Target, a DUF6876 domain-containing protein from Chryseobacterium: MNSNNRTSANDLYNVYLVPEELHGYKDGYEFTEGVYDITTYENCLWLFDLILDQKTDADPETQIWCLKRMKQDFFMLTCKNKEGRKCAEIKNVEACFYFDDLTIIKKGKLFCLPIEENIY

Starting antibody Fv, each chain numbered sequentially: VH: QVQLVESGGGVVQPGRSLRLSCAASGFILTNFNIHWVRQAPGKGLEWVAVMTANGGDTDYVDSVKGRFTISRDNSKNTLYLQMNRLRAEDTAVYYCARTVGLGLNEHIILILMRRVVWGQGTTVTVSS VL: DIQMTQSPSSLSASVGDRVTITCRASQGISKFLGWYQQKPGKAPKRLIYAASRLESGVPSRFSGSGSGTEFTLTISSVQPEDFVTYYCLQVYSTRLTFGGGTKVEIK

Modelled complex:
Amino acid sequence: MNSNNRTSANDLYNVYLVPEELHGYKDGYEFTEGVYDITTYENCLWLFDLILDQKTDADPETQIWCLKRMKQDFFMLTCKNKEGRKCAEIKNVEACFYFDDLTIIKKGKLFCLPIEENIY
Amino acid sequence: QVQLVESGGGVVQPGRSLRLSCAASGFILTNFNIHWVRQAPGKGLEWVAVMTANGGDTDYVDSVKGRFTISRDNSKNTLYLQMNRLRAEDTAVYYCARTVGLGLNEHIILILMRRVVWGQGTTVTVSS
Amino acid sequence: DIQMTQSPSSLSASVGDRVTITCRASQGISKFLGWYQQKPGKAPKRLIYAASRLESGVPSRFSGSGSGTEFTLTISSVQPEDFVTYYCLQVYSTRLTFGGGTKVEIK
Repeated sequence: MNSNNRTSANDLYNVYLVPEELHGYKDGYEFTEGVYDITTYENCLWLFDLILDQKTDADPETQIWCLKRMKQDFFMLTCKNKEGRKCAEIKNVEACFYFDDLTIIKKGKLFCLPIEENIY
Repeated sequence: QVQLVESGGGVVQPGRSLRLSCAASGFILTNFNIHWVRQAPGKGLEWVAVMTANGGDTDYVDSVKGRFTISRDNSKNTLYLQMNRLRAEDTAVYYCARTVGLGLNEHIILILMRRVVWGQGTTVTVSS
Repeated sequence: DIQMTQSPSSLSASVGDRVTITCRASQGISKFLGWYQQKPGKAPKRLIYAASRLESGVPSRFSGSGSGTEFTLTISSVQPEDFVTYYCLQVYSTRLTFGGGTKVEIK
């Protein structure tokens, strides 16, 4: 049954099991294969630009960025560390994005999916 | 890295047998549909067979039914194509290919189409 | 079986020409179509996936469009290295099927 609740962009098969090619982005940032697959299909580079505009790089902790649909084409983007401390919140993000949510892990200059977090 | 490597090709006479191997690395073979595809000299690409994810159902193009059999060895993460009673028209380069399995949300499958993977091929020549 | 009808089977073009290749599916396949390029003696190389998504490292002169039953590969300005063979492939069903191929030849 629970396959019908797959409206999250992070619902993936066991596809990303090994390190693969990293894909360069601006200013030395990199995408894992999983982030690249979603970014390419959804045309969502704007999301990563929005994340970078928050200027959170001085914090050495792993950041958990979550994009969640609030209503129609409007989303909320939040950032927390692993202890739950909020580092950013952006409301009313208008976007053409298929899924109801997407979680991205930012580890320094690397963006990865939660399923990829411990393989790079 | 994700990889498929075919082996076992060679030159054989009609009526003989060969077994091709498709060794997978960087993923769990049973989570995906694995296909054999062939290309005869100067011809287009032709699908030959599949073993599906999870349950391991098999299907074959009509021209090889009863002669070719797919099997897999999960401990070696390797798929096999047993080719019996070979004919001249079976002469081809044989590729294995991975596609995403059944039961996923359609939009996720579209994203994961980039994860379709091909091997580099192994050549089978059936001639007198 | 889903039949893929690819046309033309061959065409002649000069460098710089716009080239259009089509595939028609015998039933709806949503966007589950890829376009492949094959050079003589080499394995096929994917150019386009999901009907319209450009593979990494593929020149922007290549584009794909379509959904359902009708699909098009376009080369906006053909280059010397593009005079090779192209195939479409549907992955909607477990039985994969390819178009018959299109050989692009220099005029």

The site combines target loops, including Leu12 to Glu20, Tyr98 and Phe99, with helical residues such as Glu33, Asp37 and Tyr41. All structures and binding effects here are computed; none is measured.

Problem: Can heavy-chain Arg115→Glu with light-chain Arg53→Tyr be regarded as beneficial?

Solution: No, it is predicted to be very detrimental, and no reliable pose emerges. Heavy-chain Arg115, in CDR-H3, forms salt bridges with target Glu20 and Glu33. Glutamate would probably repel both, though the light-chain mutation may also contribute.

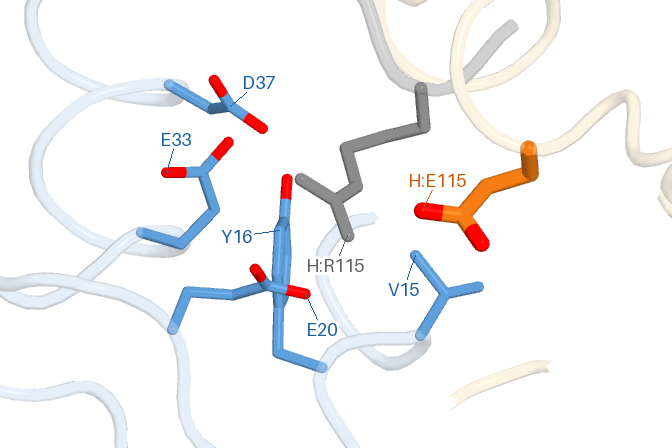
Heavy-chain Arg115→Glu near target Glu20, Glu33 and Asp37, with old side chain gray, new orange and target blue. These views use one predicted model apiece and draw its polar contacts as dashes; only those that persist from model to model count as bonds in the text.

Problem: Can I order heavy-chain Asn31→Pro and Phe32→Tyr with light-chain Arg53→Tyr without worrying?

Solution: Yes, predicted binding improves, and this becomes the working design. In CDR-H1, Asn31 only grazes target Asn14, whereas proline rests against target Val15 and Leu17, plausibly a better nonpolar match. Heavy-chain Tyr32 still meets target Val15, and light-chain Tyr53 retains packing and a backbone hydrogen bond with target Tyr41. Heavy-chain Arg115 gains a bridge to target Asp37. No mutation earns sole credit.

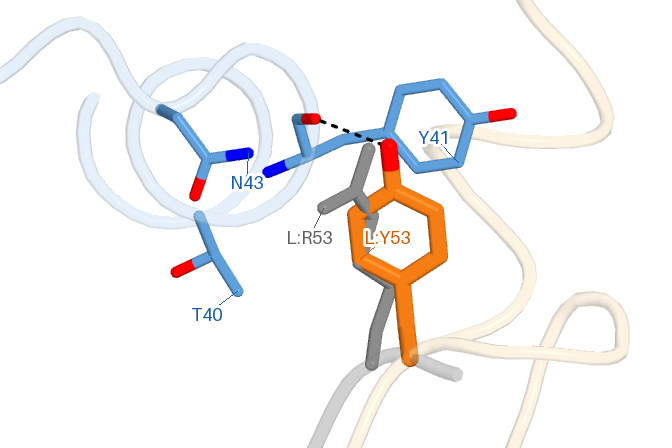
Light-chain Arg53→Tyr near target Thr40, Tyr41 and Asn43.

Problem: Would you expect heavy-chain Ile28→Leu and Asp57→Ser to help?

Solution: No, predicted engagement seems unaffected, so the working design stays. Either aliphatic side chain at heavy-chain 28 covers target Leu17 and Val18, and heavy-chain 57 makes no lasting contact.

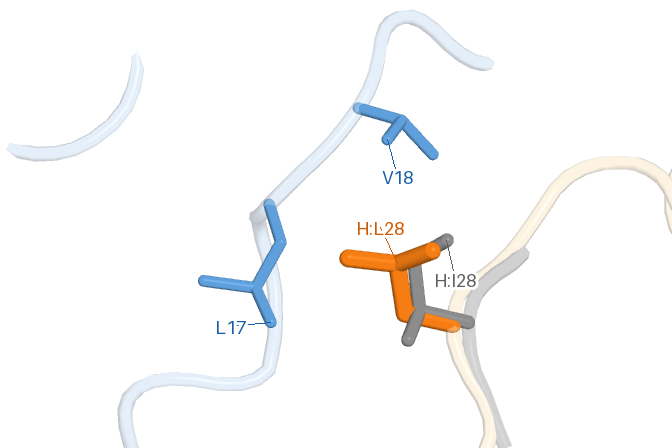
Heavy-chain Ile28→Leu beside target Leu17 and Val18.

Problem: Is heavy-chain Leu110→Ile with light-chain Ser56→Thr a gain, a loss or neutral?

Solution: A large predicted loss. Isoleucine still touches target Tyr41, and light-chain 56 stays out of contact. Light-chain Tyr53 loses its hydrogen bond to target Tyr41, but the contacts hardly explain so large a drop.

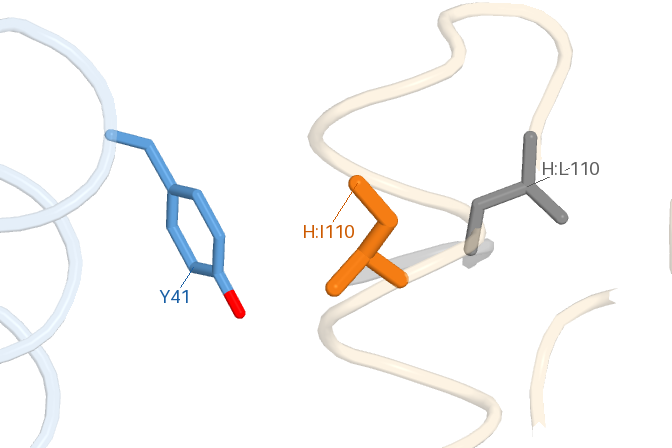
Heavy-chain Leu110→Ile beside target Tyr41, with the old binder laid onto the new pose.

Problem: Are heavy-chain Ile108→Arg, Arg114→Pro and Arg115→Leu beneficial together?

Solution: No, they are predicted to be severely detrimental, leaving no dependable pose. In the working design, Ile108 nestles against target Asp11, Leu12 and Phe99, while Arg114 bridges to target Glu33 and Asp37. Putting charge into a largely nonpolar contact while removing both arginines from the acidic patch probably harms two regions at once.

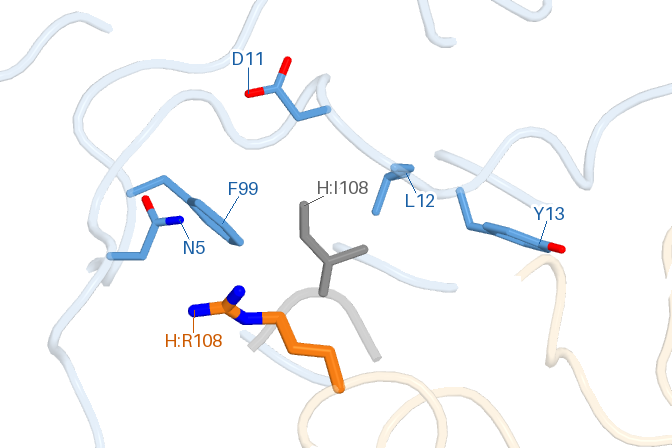
Heavy-chain Ile108→Arg near target Asp11, Leu12 and Phe99, with the mutant laid onto the earlier pose.

Problem: Can I safely order heavy-chain Phe27→Gly and Tyr32→Phe?

Solution: No, predicted binding drops, so neither is kept. Heavy-chain 27 remains peripheral, and Phe32 still meets target Val15. Elsewhere, heavy-chain Pro31 leaves target Leu17 and heavy-chain Arg115 leaves target Val15. New contacts, including a bridge from heavy-chain Arg98 to target Glu20, apparently do not compensate.

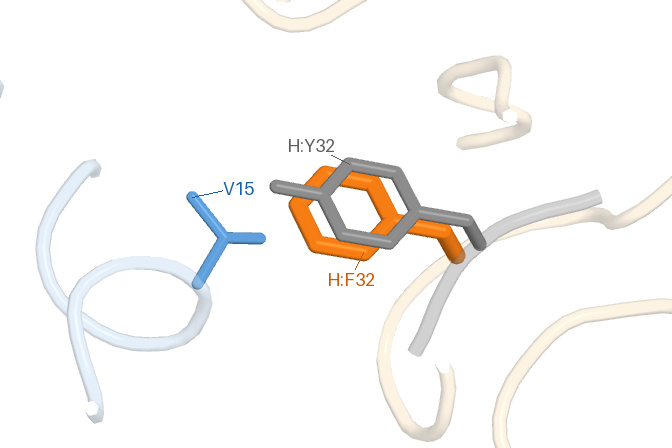
Heavy-chain Tyr32→Phe beside target Val15.

Problem: Should heavy-chain Pro31→Leu, Glu106→Pro and His107→Arg help engage the target?

Solution: No, they are expected to hinder engagement greatly. Arg107 keeps histidine's packing against target Tyr41, Tyr98 and Phe99, and turns its hydrogen bond with target Glu42 into a salt bridge. But Leu31 misses target Val15, and Pro106 loses a faint contact with target Asn2 and may distort CDR-H3. An added salt bridge is no guarantee.

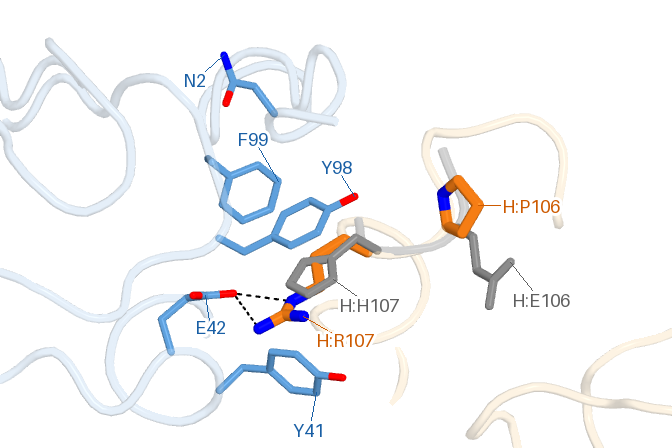
Heavy-chain His107→Arg and Glu106→Pro with target Asn2, Tyr41, Glu42, Tyr98 and Phe99.

Problem: How would you label heavy-chain Tyr32→Val and Ile111→Phe with light-chain Tyr49→Met: gain, loss or neutral?

Solution: A large computed loss, with no credible pose. Heavy-chain Ile111 sits among target Leu12, Asp37, Tyr41 and Phe99, where a ring may not fit. Valine also shrinks the side chain facing target Val15, while light-chain Tyr49 only brushes target Thr40 to begin with.

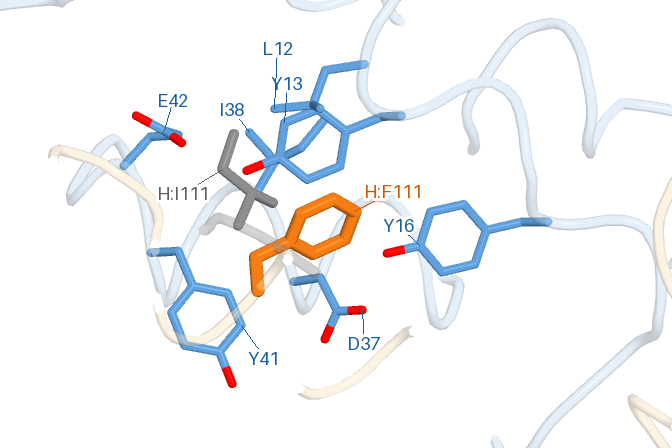
Heavy-chain Ile111→Phe amid target Leu12, Asp37, Ile38 and Tyr41.

Problem: Can heavy-chain Arg114→Lys and Arg115→Leu with light-chain Tyr53→His count as beneficial?

Solution: No, the prediction is strongly detrimental, and the pose is uncertain. Lysine preserves charge, but leucine cannot bridge to target Glu20 and Asp37. Histidine also offers target Tyr41 a smaller ring. This mutant cannot tell us whether lysine alone would serve.

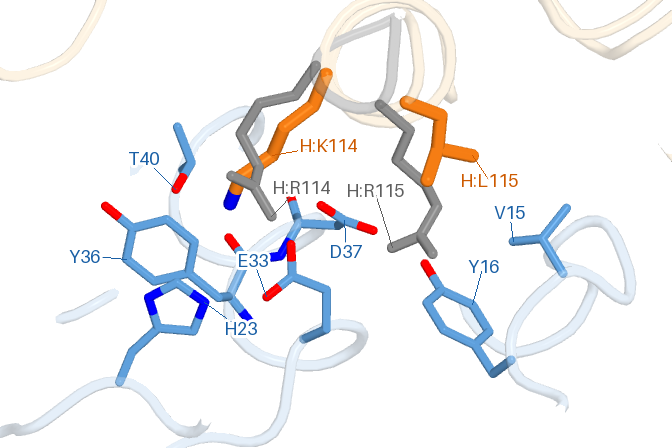
Heavy-chain Arg115→Leu and Arg114→Lys near target Glu33, Tyr36 and Asp37, with the mutant laid onto the earlier pose.

Problem: Can I order heavy-chain Gly26→Leu, His107→Leu and Leu110→Phe without concern?

Solution: No, predicted binding falls steeply, and no convincing pose remains. Leucine cannot supply His107's hydrogen bond to target Glu42. Phe110 may crowd target Tyr41, and Leu26 adds bulk where glycine skims target Val18 to Glu20. Any of these could matter.

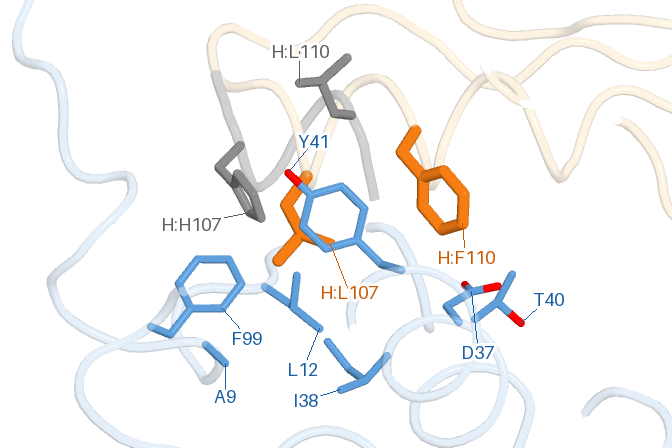
Heavy-chain His107→Leu and Leu110→Phe near target Leu12, Tyr41 and Phe99.

Problem: Would you expect help from heavy-chain Pro31→Phe, Glu106→Ser and Arg114→Gly?

Solution: No, modelled engagement is far poorer, without a trustworthy pose. Glycine removes the side chain that bridges to target Glu33 and Asp37 and leans on target Tyr36. Phenylalanine may also fit target Val15 and Leu17 less well than proline. Heavy-chain Glu106 has little contact to lose.

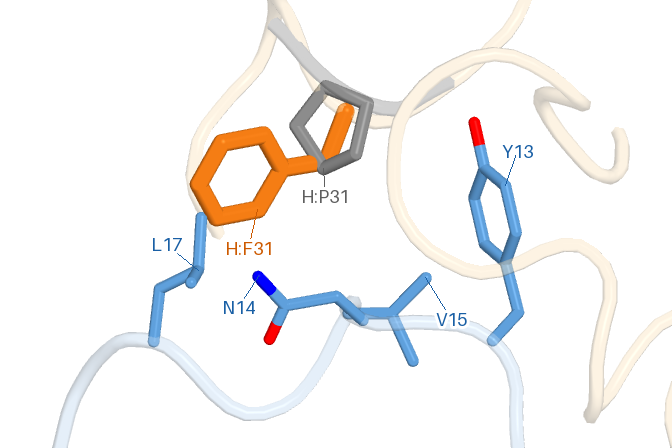
Heavy-chain Pro31→Phe near target Val15 and Leu17, with the mutant laid onto the earlier pose.

Problem: Is heavy-chain Ile109→Arg with light-chain Ser52→Asp a gain, a loss or neutral?

Solution: A predicted gain, and both mutations join the working design. Neither position touches the target consistently, before or after, so contacts do not explain it.

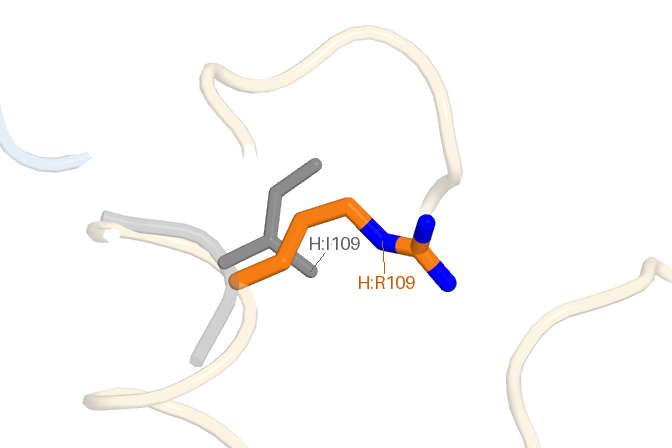
Heavy-chain Ile109→Arg, with no target residue close enough to draw.

Problem: Is it beneficial to combine heavy-chain Tyr32→Phe with light-chain Tyr53→Arg?

Solution: No, these reversions are predicted to be detrimental and are dropped. Both positions keep their contacts. As in the earlier Tyr32→Phe mutant, however, heavy-chain Arg115 leaves target Val15 and heavy-chain Arg98 bridges to target Glu20. The repetition suggests that tyrosine helps arrange this neighbourhood, although the mutation is never tested alone.

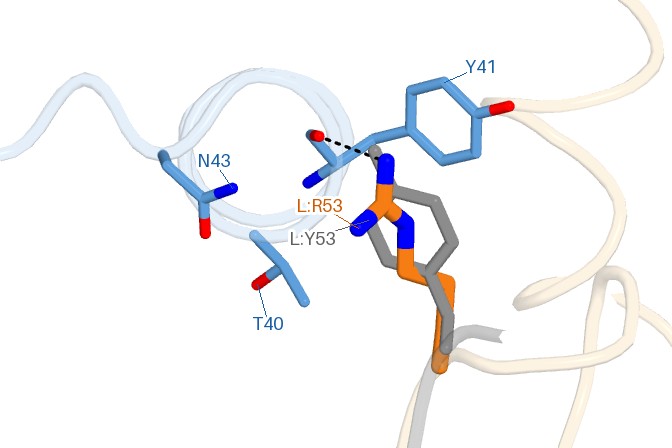
Light-chain Tyr53→Arg near target Thr40, Tyr41 and Asn43.

Problem: Can I order heavy-chain Gly55→Asp and Val116→Ala with light-chain Tyr53→Phe without worrying?

Solution: Yes, computed binding improves, and all three are kept. Neither heavy-chain position makes a persistent contact. Light-chain Phe53 still lies against target Tyr41 but loses the backbone hydrogen bond, which thus appears dispensable. The contacts leave the improvement unexplained.

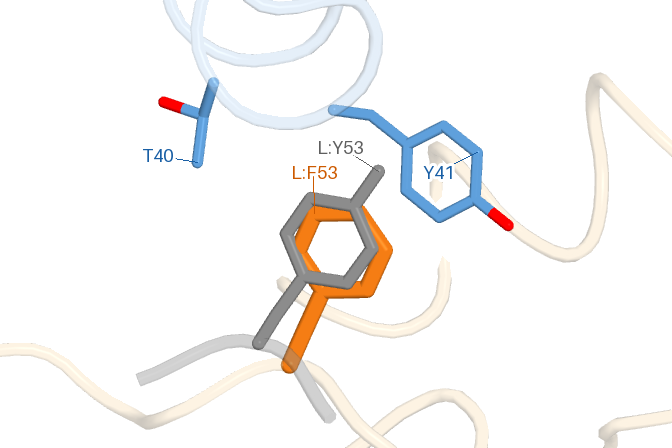
Light-chain Tyr53→Phe beside target Thr40 and Tyr41.

This last working design is the best overall, with a confidently modelled interface and far better predicted binding than the start. It carries heavy-chain Pro31, Tyr32, Asp55, Arg109 and Ala116, and light-chain Asp52 and Phe53.

Final sequence: VH: QVQLVESGGGVVQPGRSLRLSCAASGFILTPYNIHWVRQAPGKGLEWVAVMTANDGDTDYVDSVKGRFTISRDNSKNTLYLQMNRLRAEDTAVYYCARTVGLGLNEHIRLILMRRAVWGQGTTVTVSS VL: DIQMTQSPSSLSASVGDRVTITCRASQGISKFLGWYQQKPGKAPKRLIYAADFLESGVPSRFSGSGSGTEFTLTISSVQPEDFVTYYCLQVYSTRLTFGGGTKVEIK

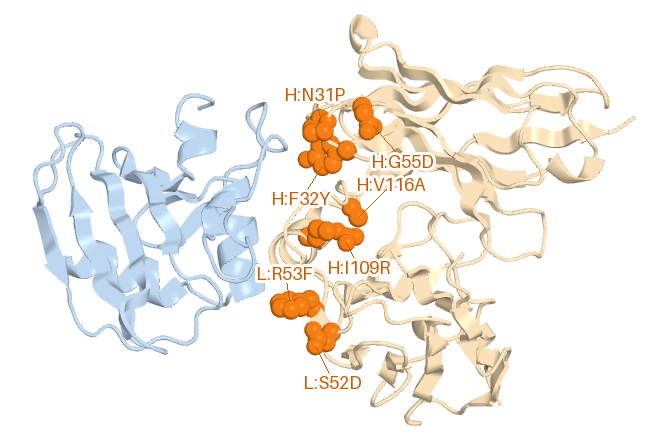
The final complex, target pale blue and binder pale orange, with side chains that differ from the start as orange spheres.

What does this target want? The predictions favor a CDR-H3 that pairs charge with nonpolar packing. Heavy-chain Arg114 and Arg115 meet target Glu20, Glu33 and Asp37, while aliphatic heavy-chain Ile108, Leu110, Ile111 and Leu112 cover target Leu12, Tyr41 and Phe99. Heavy-chain His107 adds a ring and a hydrogen bond to target Glu42.

Around this core, they favor heavy-chain Pro31 and Tyr32 against target Val15, isoleucine or leucine at heavy-chain 28, and an aromatic ring at light-chain 53 against target Tyr41. They disfavor removing positive charge from the acidic patch, putting charge at heavy-chain 108, and reshaping heavy-chain 107, 110 or 111, though every such warning comes from mutations made in combination.